# A nanobody against a bacterial DUF4258 protein

The target was a bacterial DUF4258 domain-containing protein.

Target sequence: MAEQKELNRVKLIISEDTRHLMEKRHILDEDIQRVINYAEATGSKLLIRHTGHYLAYHRPVSVTYWVEYLPRDDGFMVYNTYSHRMEINEEVKE

Starting nanobody, numbered sequentially along the chain: QVQLAETGGGLVQPGGARTLSCAASESNFKDLILGWYRQAPGKPRELVAEINLNGGTLYGDSLKGRFTISRDNAANTVNLQMNNLAPEDTALYYCNAIRRNARNPKDYWGQGTQVTVSS

Backbone model:
């Protein structure tokens, strides 16, 4: 119940410039919502000292998403987001 | 608690300019994220500008170039320079401060100062 409610209530505040970056980088609102929901639920987030913004990441499948954000009174303001694909090479056993 | 007091509002002719100022009662002013928001009648409150601890700025959509936010950590003030004002800029302008906290940032708001751009 609480998890469903938090997922349904991760409201994003996104400027047009950031929307353009998301489109260019193929990052969906849902990708950002998953990162923020995970970070807020677990506390797994970094503080960028010189801006005061949070930085968090989450890798639900094979793509790692990074979100720079801050909780606000009526949502989560998104300052930047990017992603990368990482292939984890398992140790070769012979 | 952070207390915020806005000044500089008033009546402005179209095309005119105005500087809003906000004084903060806070011993650690340099550690605040500061901003300006506005709310016109019948509209939701919207971001005008934000300035972070390192002087980096963020502006609301279509306000870049006309509005400039700055901070003076020695004077405990954050200022908003508004140029080329138009009637759609008429709103109550609020100073905002966010206390940096590792877990739960907290917003503080001023009472607001009215800017009215006459047609």
């Amino acid at each position: 119940m609480a998890e469903q409610k938090e997922l349904n209530r991760v409201k994003l505040i996104i400027s047009e410039d950031t929307r353009h970056l998301m489109e260019k980088r193929h990052i969906l609102d849902e990708d950002i919502q998953r990162v923020i929901n995970y970070a807020e639920a677990t506390g797994s987030k970094l503080l960028i000292r010189h801006t005061g913004h949070y930085l968090a990441y989450h890798r639900p499948v094979s793509v790692t998403y990074w979100v720079e954000y801050l909780p606000r009174d009526d949502g989560f303001m998104v300052y930047n987001t990017y992603s990368h694909r990482m292939e984890i090479n398992e140790e070769v056993k012979e | 608690q952070v207390q915020l007091a806005e000044t500089g509002g008033g009546l402005v002719q179209p095309g005119g300019a105005r500087t809003l100022s906000c004084a903060a009662s806070e011993s650690n002013f340099k550690d605040l994220i500061l901003g300006w928001y506005r709310q016109a009648p019948g509209k939701p409150r919207e971001l005008v500008a934000e300035i972070n601890l390192n002087g980096g700025t963020l502006y609301g959509d279509s306000l870049k170039g006309r509005f400039t936010i700055s901070r003076d950590n020695a004077a405990n003030t954050v200022n908003l320079q508004m140029n080329n004002l138009a009637p759609e800029d008429t709103a109550l302008y609020y100073c905002n401060a966010i206390r940096r906290n590792a877990r739960n940032p907290k917003d503080y708001w001023g009472q607001g100062t009215q800017v009215t751009v006459s047609s």

All structures and effects on binding described here were computed by a model, and none was measured.

## CDR2 and the surroundings of target R72

The first mutant, N52L+R103Y, ranked far worse than the starting nanobody, which remained the working design. The binder's N52, in CDR2, had rested against target T51, while its R103, in CDR3, only grazed target Y54. The mutant could not be placed on the target with confidence. Leucine may have suited the polar T51 loop poorly, but the two mutations were not tested apart.

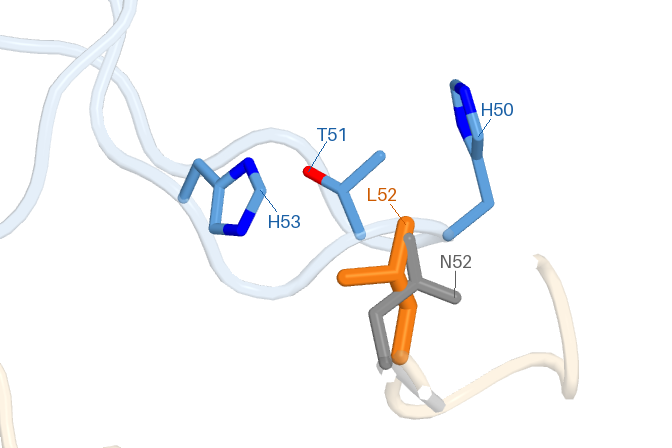
N52L beside target H50, T51 and H53, with the old side chain in gray, the new one in orange and target residues in blue. Only one of the repeated predictions is pictured each time, with dashes for its possible hydrogen bonds; the text goes by what most predictions agree on, which may be fewer bonds.

With E50L, computed binding went down sharply. The binder's E50, in CDR2, had formed a salt bridge with target R72 and had both hydrogen-bonded to and leaned on target Y79. Leucine could offer bulk but neither polar bond, and no reliable complex emerged. That suggested the carboxylate was what mattered here.

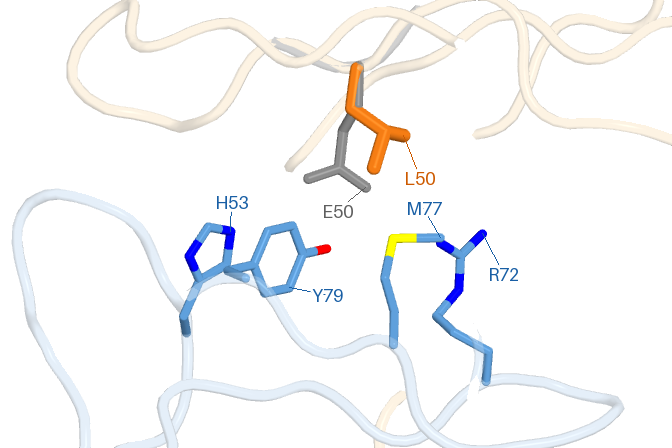
E50L, laid onto the earlier design's pose, with target H53, R72, M77 and Y79.

I33V+R103K was predicted to bind much more weakly. In CDR1, I33 had lain against target G52, and valine shortened it by a carbon, while lysine kept the charge at binder position 103. Both mutations were conservative, yet the model found no convincing binding mode. The modest original contacts did not explain so large a loss.

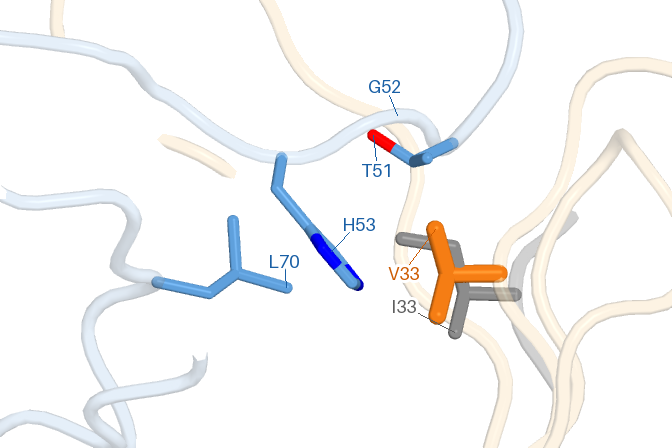
I33V with target T51, G52, H53 and L70.

The predicted effect of E50R was strongly negative. It put a positive side chain where the binder's glutamate had paired with target R72, and the placement of the nanobody became uncertain. Repulsion between the arginines was plausible, although the leucine result suggested that losing the acid was damaging enough.

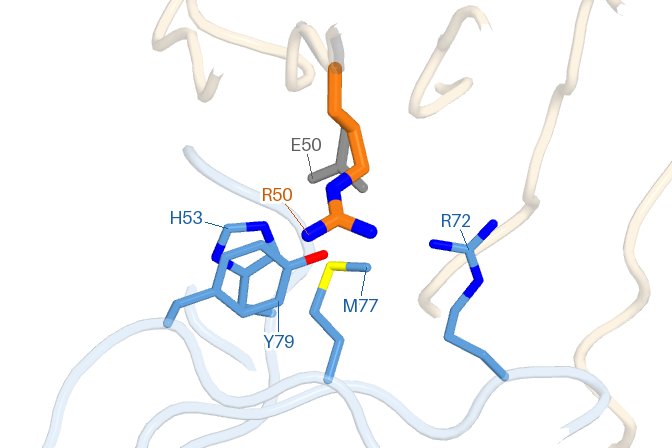
E50R, superimposed on the earlier design's pose, with target H53, R72, M77 and Y79.

Next came N52T+N96G, which ranked worse. Threonine put a branched side chain at the binder's contact with target T51, and glycine removed the CDR3 amide that had hydrogen-bonded to target R72. With no dependable structure for the mutant, either change could have been responsible.

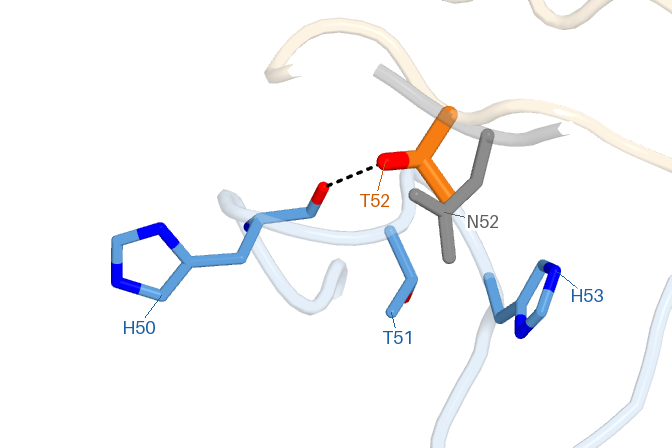
N52T with target H50, T51 and H53.

I98V+D107L was predicted to be very harmful. Both positions lay in CDR3: I98 had pressed against target L70 and R72, and D107 had formed a salt bridge with that same arginine while touching target D73. The model could not settle on a complex. Loss of the charge pair was the chemically likelier cause, though this mutant alone could not establish it.

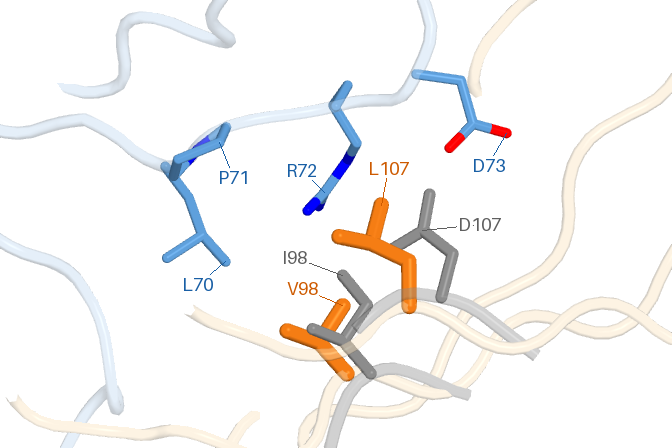
I98V+D107L with target L70, P71, R72 and D73.

## The target's H50 loop and the base of CDR3

Computed binding went up with N52D+N54S, which became the working design. In CDR2, D52 stayed against target T51, as the asparagine had. The binder's S54 kept both the packing and the backbone-to-backbone hydrogen bond with target H50, and added a hydrogen bond to that residue's backbone. A small hydroxyl may have fitted this loop well, while aspartate preserved the shape of asparagine as leucine and threonine had not. The gain could only be assigned to the pair.

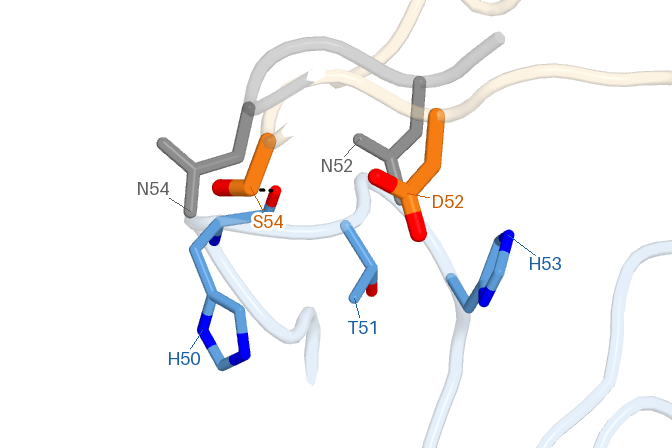
N52D+N54S with target H50, T51 and H53.

On that background, D107T was predicted to bind more weakly. The binder's aspartate had held a salt bridge to target R72 and a hydrogen bond to the backbone of target D73, whereas threonine merely brushed D73. The hydrogen bond from binder N96 to target R72 disappeared too. Although the aspartate sat close to the like charge of D73, its bonds apparently outweighed that repulsion.

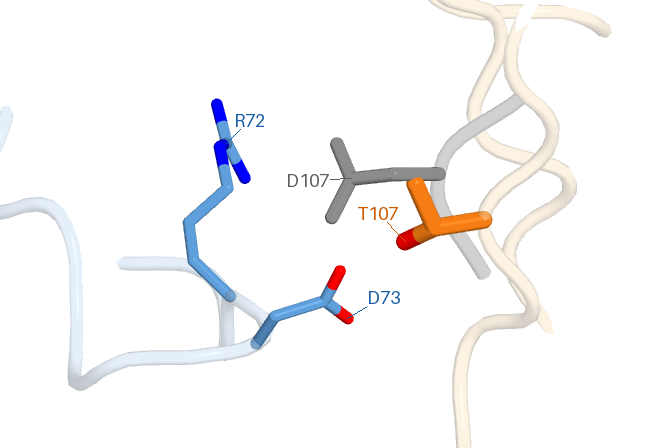
D107T with target R72 and D73.

L53A+D107W ranked far worse. Alanine cut back a CDR2 leucine that had covered target T51 and G52, and tryptophan put a large neutral ring in place of the acid facing target R72. No trustworthy arrangement was found, so lost packing, lost charge and crowding all remained possible causes.

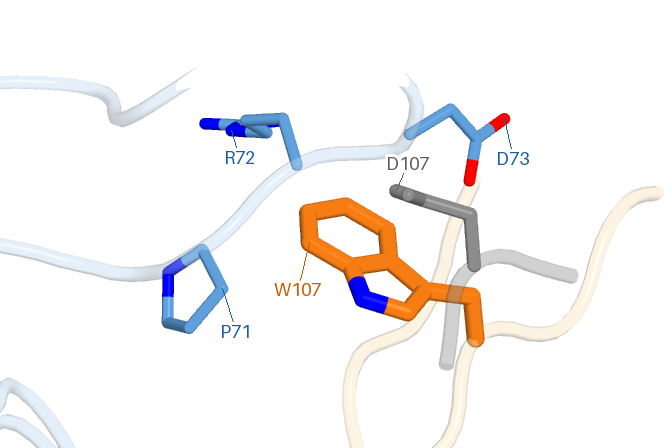
D107W with target P71, R72 and D73.

I98V on its own was predicted to be helpful, and it was carried forward. Valine lay against target R72 just as isoleucine had. Elsewhere, the binder's framework residue R45 gained a salt bridge with target D74, and its P105 came to rest on target L70. The smaller side chain may have let the nanobody seat itself a little differently. The result also pointed to D107L as the problem in I98V+D107L, although the background had since changed.

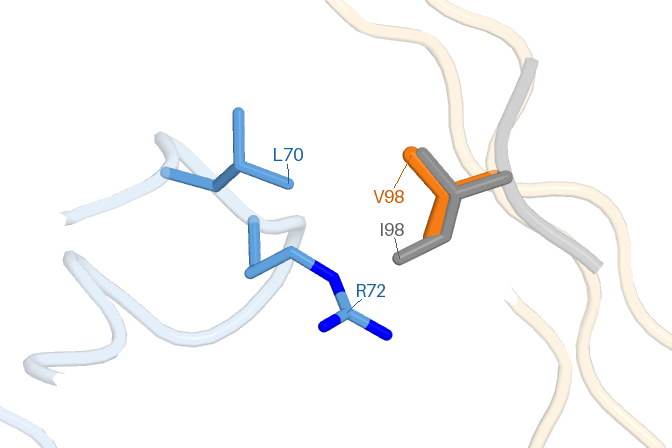
I98V with target L70 and R72.

## Around target Y79, L47 and R72

For L58H+R100Y, the predicted effect was strongly negative. In CDR2, L58 had touched target S15, M77 and Y79, and histidine retained only Y79. In CDR3, tyrosine kept the packing of R100 against target L47 and G52 but lost its hydrogen bond to the G52 backbone. New contacts, from the backbone of binder A102 to target Y54 and from binder D107 to target R72, did not compensate. Neither mutation could be singled out.

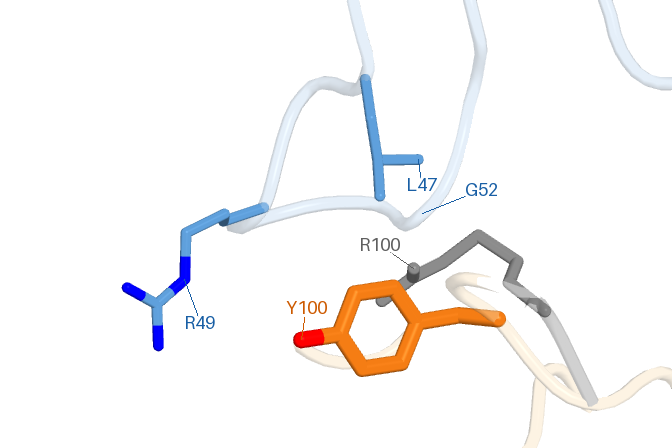
R100Y with target L47, R49 and G52.

L58Y+N101L was predicted to bind more tightly and became the working design. The binder's N101 had hardly reached target Y54, but leucine at this CDR3 position settled against target L47 and R49, plausibly a good match for their aliphatic portions. Binder Y58, like the histidine before it, touched only target Y79, so that narrower contact could not by itself explain the previous loss.

Elsewhere, the binder's own L47 met target S15, and its D107 added packing against target R72. Binder S54 gave up its extra hydrogen bond to target H50, and binder R100 left target L47. How the benefit divided between the mutations remained unknown.

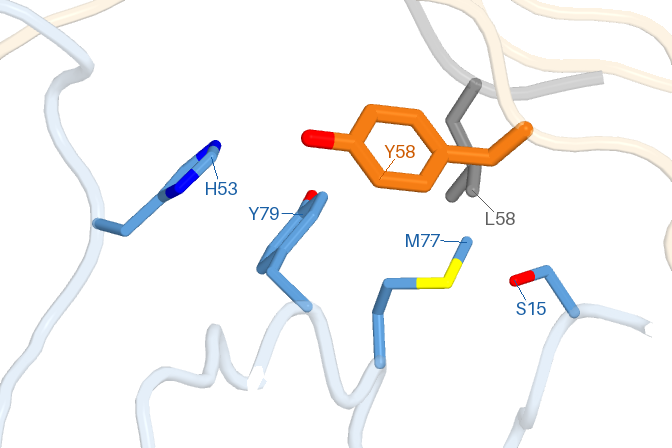
L58Y with target S15, H53, M77 and Y79.

E50K sent computed binding far down. Lysine reversed the charge of the binder glutamate that had engaged target R72 and Y79, and the model again gave no reliable complex. Leucine, arginine and lysine had now all fared badly here, consistent with a need for an acid opposite the target's arginine.

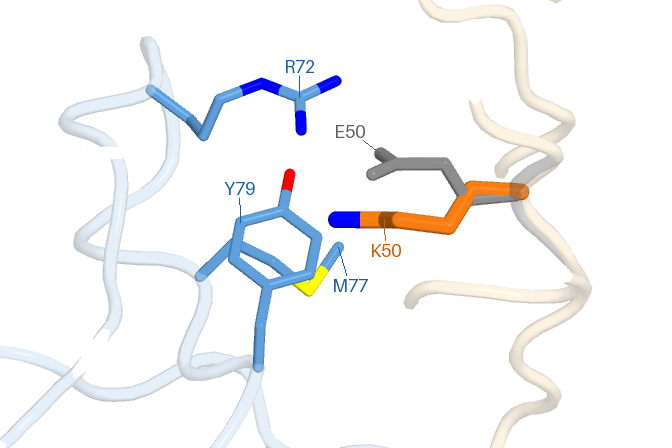
E50K, laid onto the earlier design's pose, with target R72, M77 and Y79.

Y59H+D107N ranked far worse than the working design. The binder's Y59, in CDR2, had bonded to target E16 backbone to backbone, and histidine preserved that link. Binder N107 still lay against target R72 and D73 but lost the salt bridge and the hydrogen bond to the D73 backbone, while binder L53 gained contact with target G52. The contacts thus pointed to the missing charge, though a cost from Y59H could not be excluded.

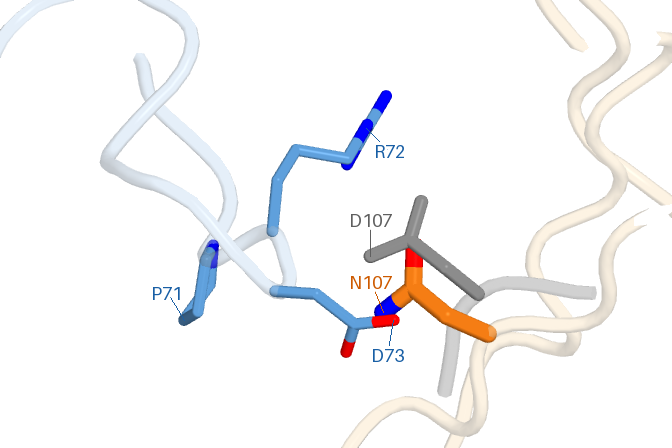
D107N with target P71, R72 and D73.

Y58I+D107E was predicted to be very harmful. The local contacts did not explain this: isoleucine still touched target Y79, and glutamate reproduced the aspartate's interactions with target R72 and D73. Farther away, binder R45 lost its salt bridge to target D74, and binder L47 came off target I13 and S15. In exchange, binder Y37 hydrogen-bonded to target R72, and binder D52 and L53 met target T51 and G52, respectively. The longer acid or the loss of the aromatic ring may have shifted the whole nanobody unfavorably.

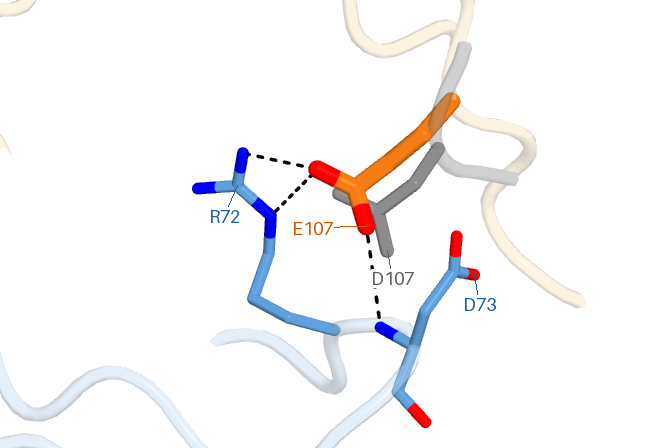
D107E with target R72 and D73.

## CDR3 and CDR1 near target G52

L101W was predicted to be harmless but no help, so leucine stayed. It had rested on target L47 and R49, whereas tryptophan made no lasting contact with the target. That the ranking barely moved suggested that this patch contributed little, and cautioned against crediting the earlier L58Y+N101L gain to the leucine's packing.

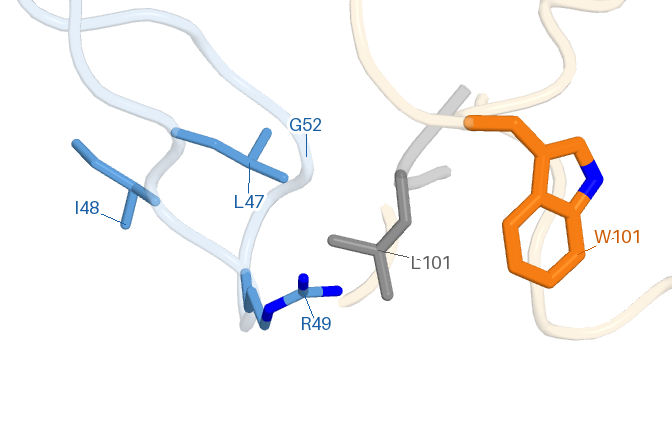
L101W with target L47, I48, R49 and G52.

With I33E, the nanobody was predicted to bind far more weakly. In the working design, this CDR1 isoleucine had only skimmed target T51, H53, L70 and Y79, yet with glutamate there was no convincing complex. A charge may have been costly in these partly hydrophobic surroundings. Light contact evidently did not mean that a position was free to vary.

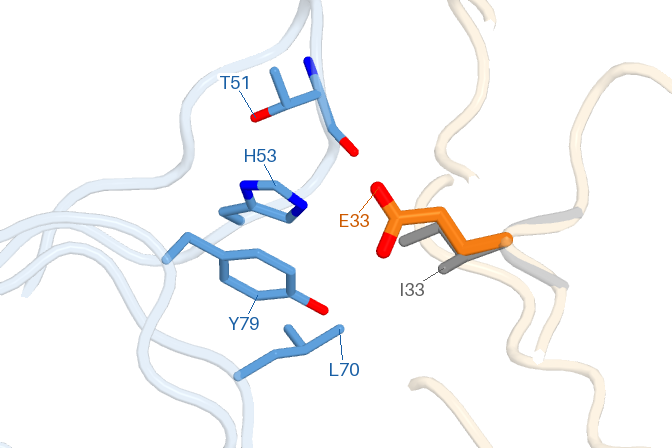
I33E, superimposed on the earlier design's pose, with target T51, H53, L70 and Y79.

R100P ranked better and was kept. By this stage the CDR3 arginine had only glancing contact with target R49 and G52, and proline sat directly against G52. CDR2 gained as well: binder D52 hydrogen-bonded to target H53, and binder L53 formed a backbone-to-backbone hydrogen bond with target T51 and lay against G52. The compact ring may have suited the exposed backbone at the glycine, or stiffened CDR3, allowing the neighboring loop to approach.

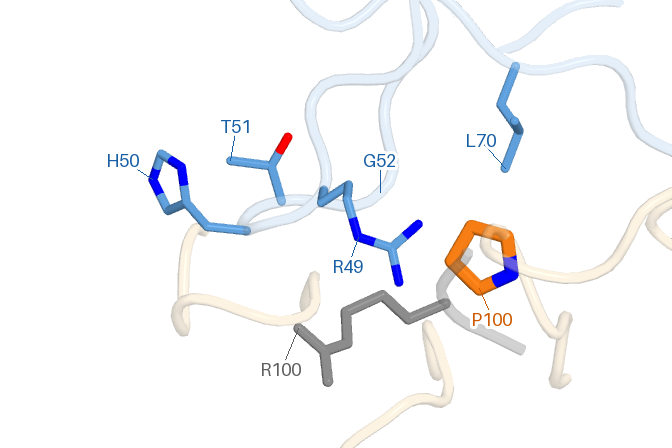
R100P with target R49, H50, T51, G52 and L70.

## The interface as a whole

The best design carried N52D+N54S+L58Y+I98V+R100P+N101L. It ranked far better than the starting nanobody, and its interface was predicted with confidence.

Final sequence: QVQLAETGGGLVQPGGARTLSCAASESNFKDLILGWYRQAPGKPRELVAEIDLSGGTYYGDSLKGRFTISRDNAANTVNLQMNNLAPEDTALYYCNAVRPLARNPKDYWGQGTQVTVSS

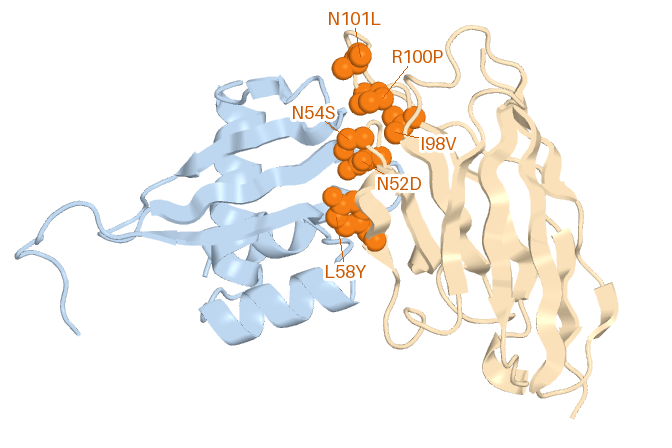
The final complex, with the target in pale blue, the binder in pale orange and the side chains that differ from the start as orange spheres.

Above all, the predictions favored acids around target R72: glutamate at binder position 50, which also bonded to target Y79, and aspartate at 107. Binder N96 added a hydrogen bond to that arginine, and at 98 valine was preferred to isoleucine. The framework extended the interface, with R45 and K64 pairing with target D74 and D17, W109 bonding to target D73, and the binder's L47 covering target I13, S15 and M77.

Along target H50 to H53, the predictions favored compact side chains and backbone hydrogen bonds, with binder D52 and S54 as a pair on either side of L53, and proline at 100. Tyrosine at binder position 58, against target Y79, was favored together with leucine at 101, although 101 also tolerated tryptophan.

The changes to avoid, by these predictions, were a hydrophobic or positive residue at binder position 50, an acid at 33 and a neutral residue at 107. Even glutamate at 107 ranked far worse when combined with Y58I, so the best-supported choice was to keep both E50 and D107 facing the target's arginine and refine the fit around them.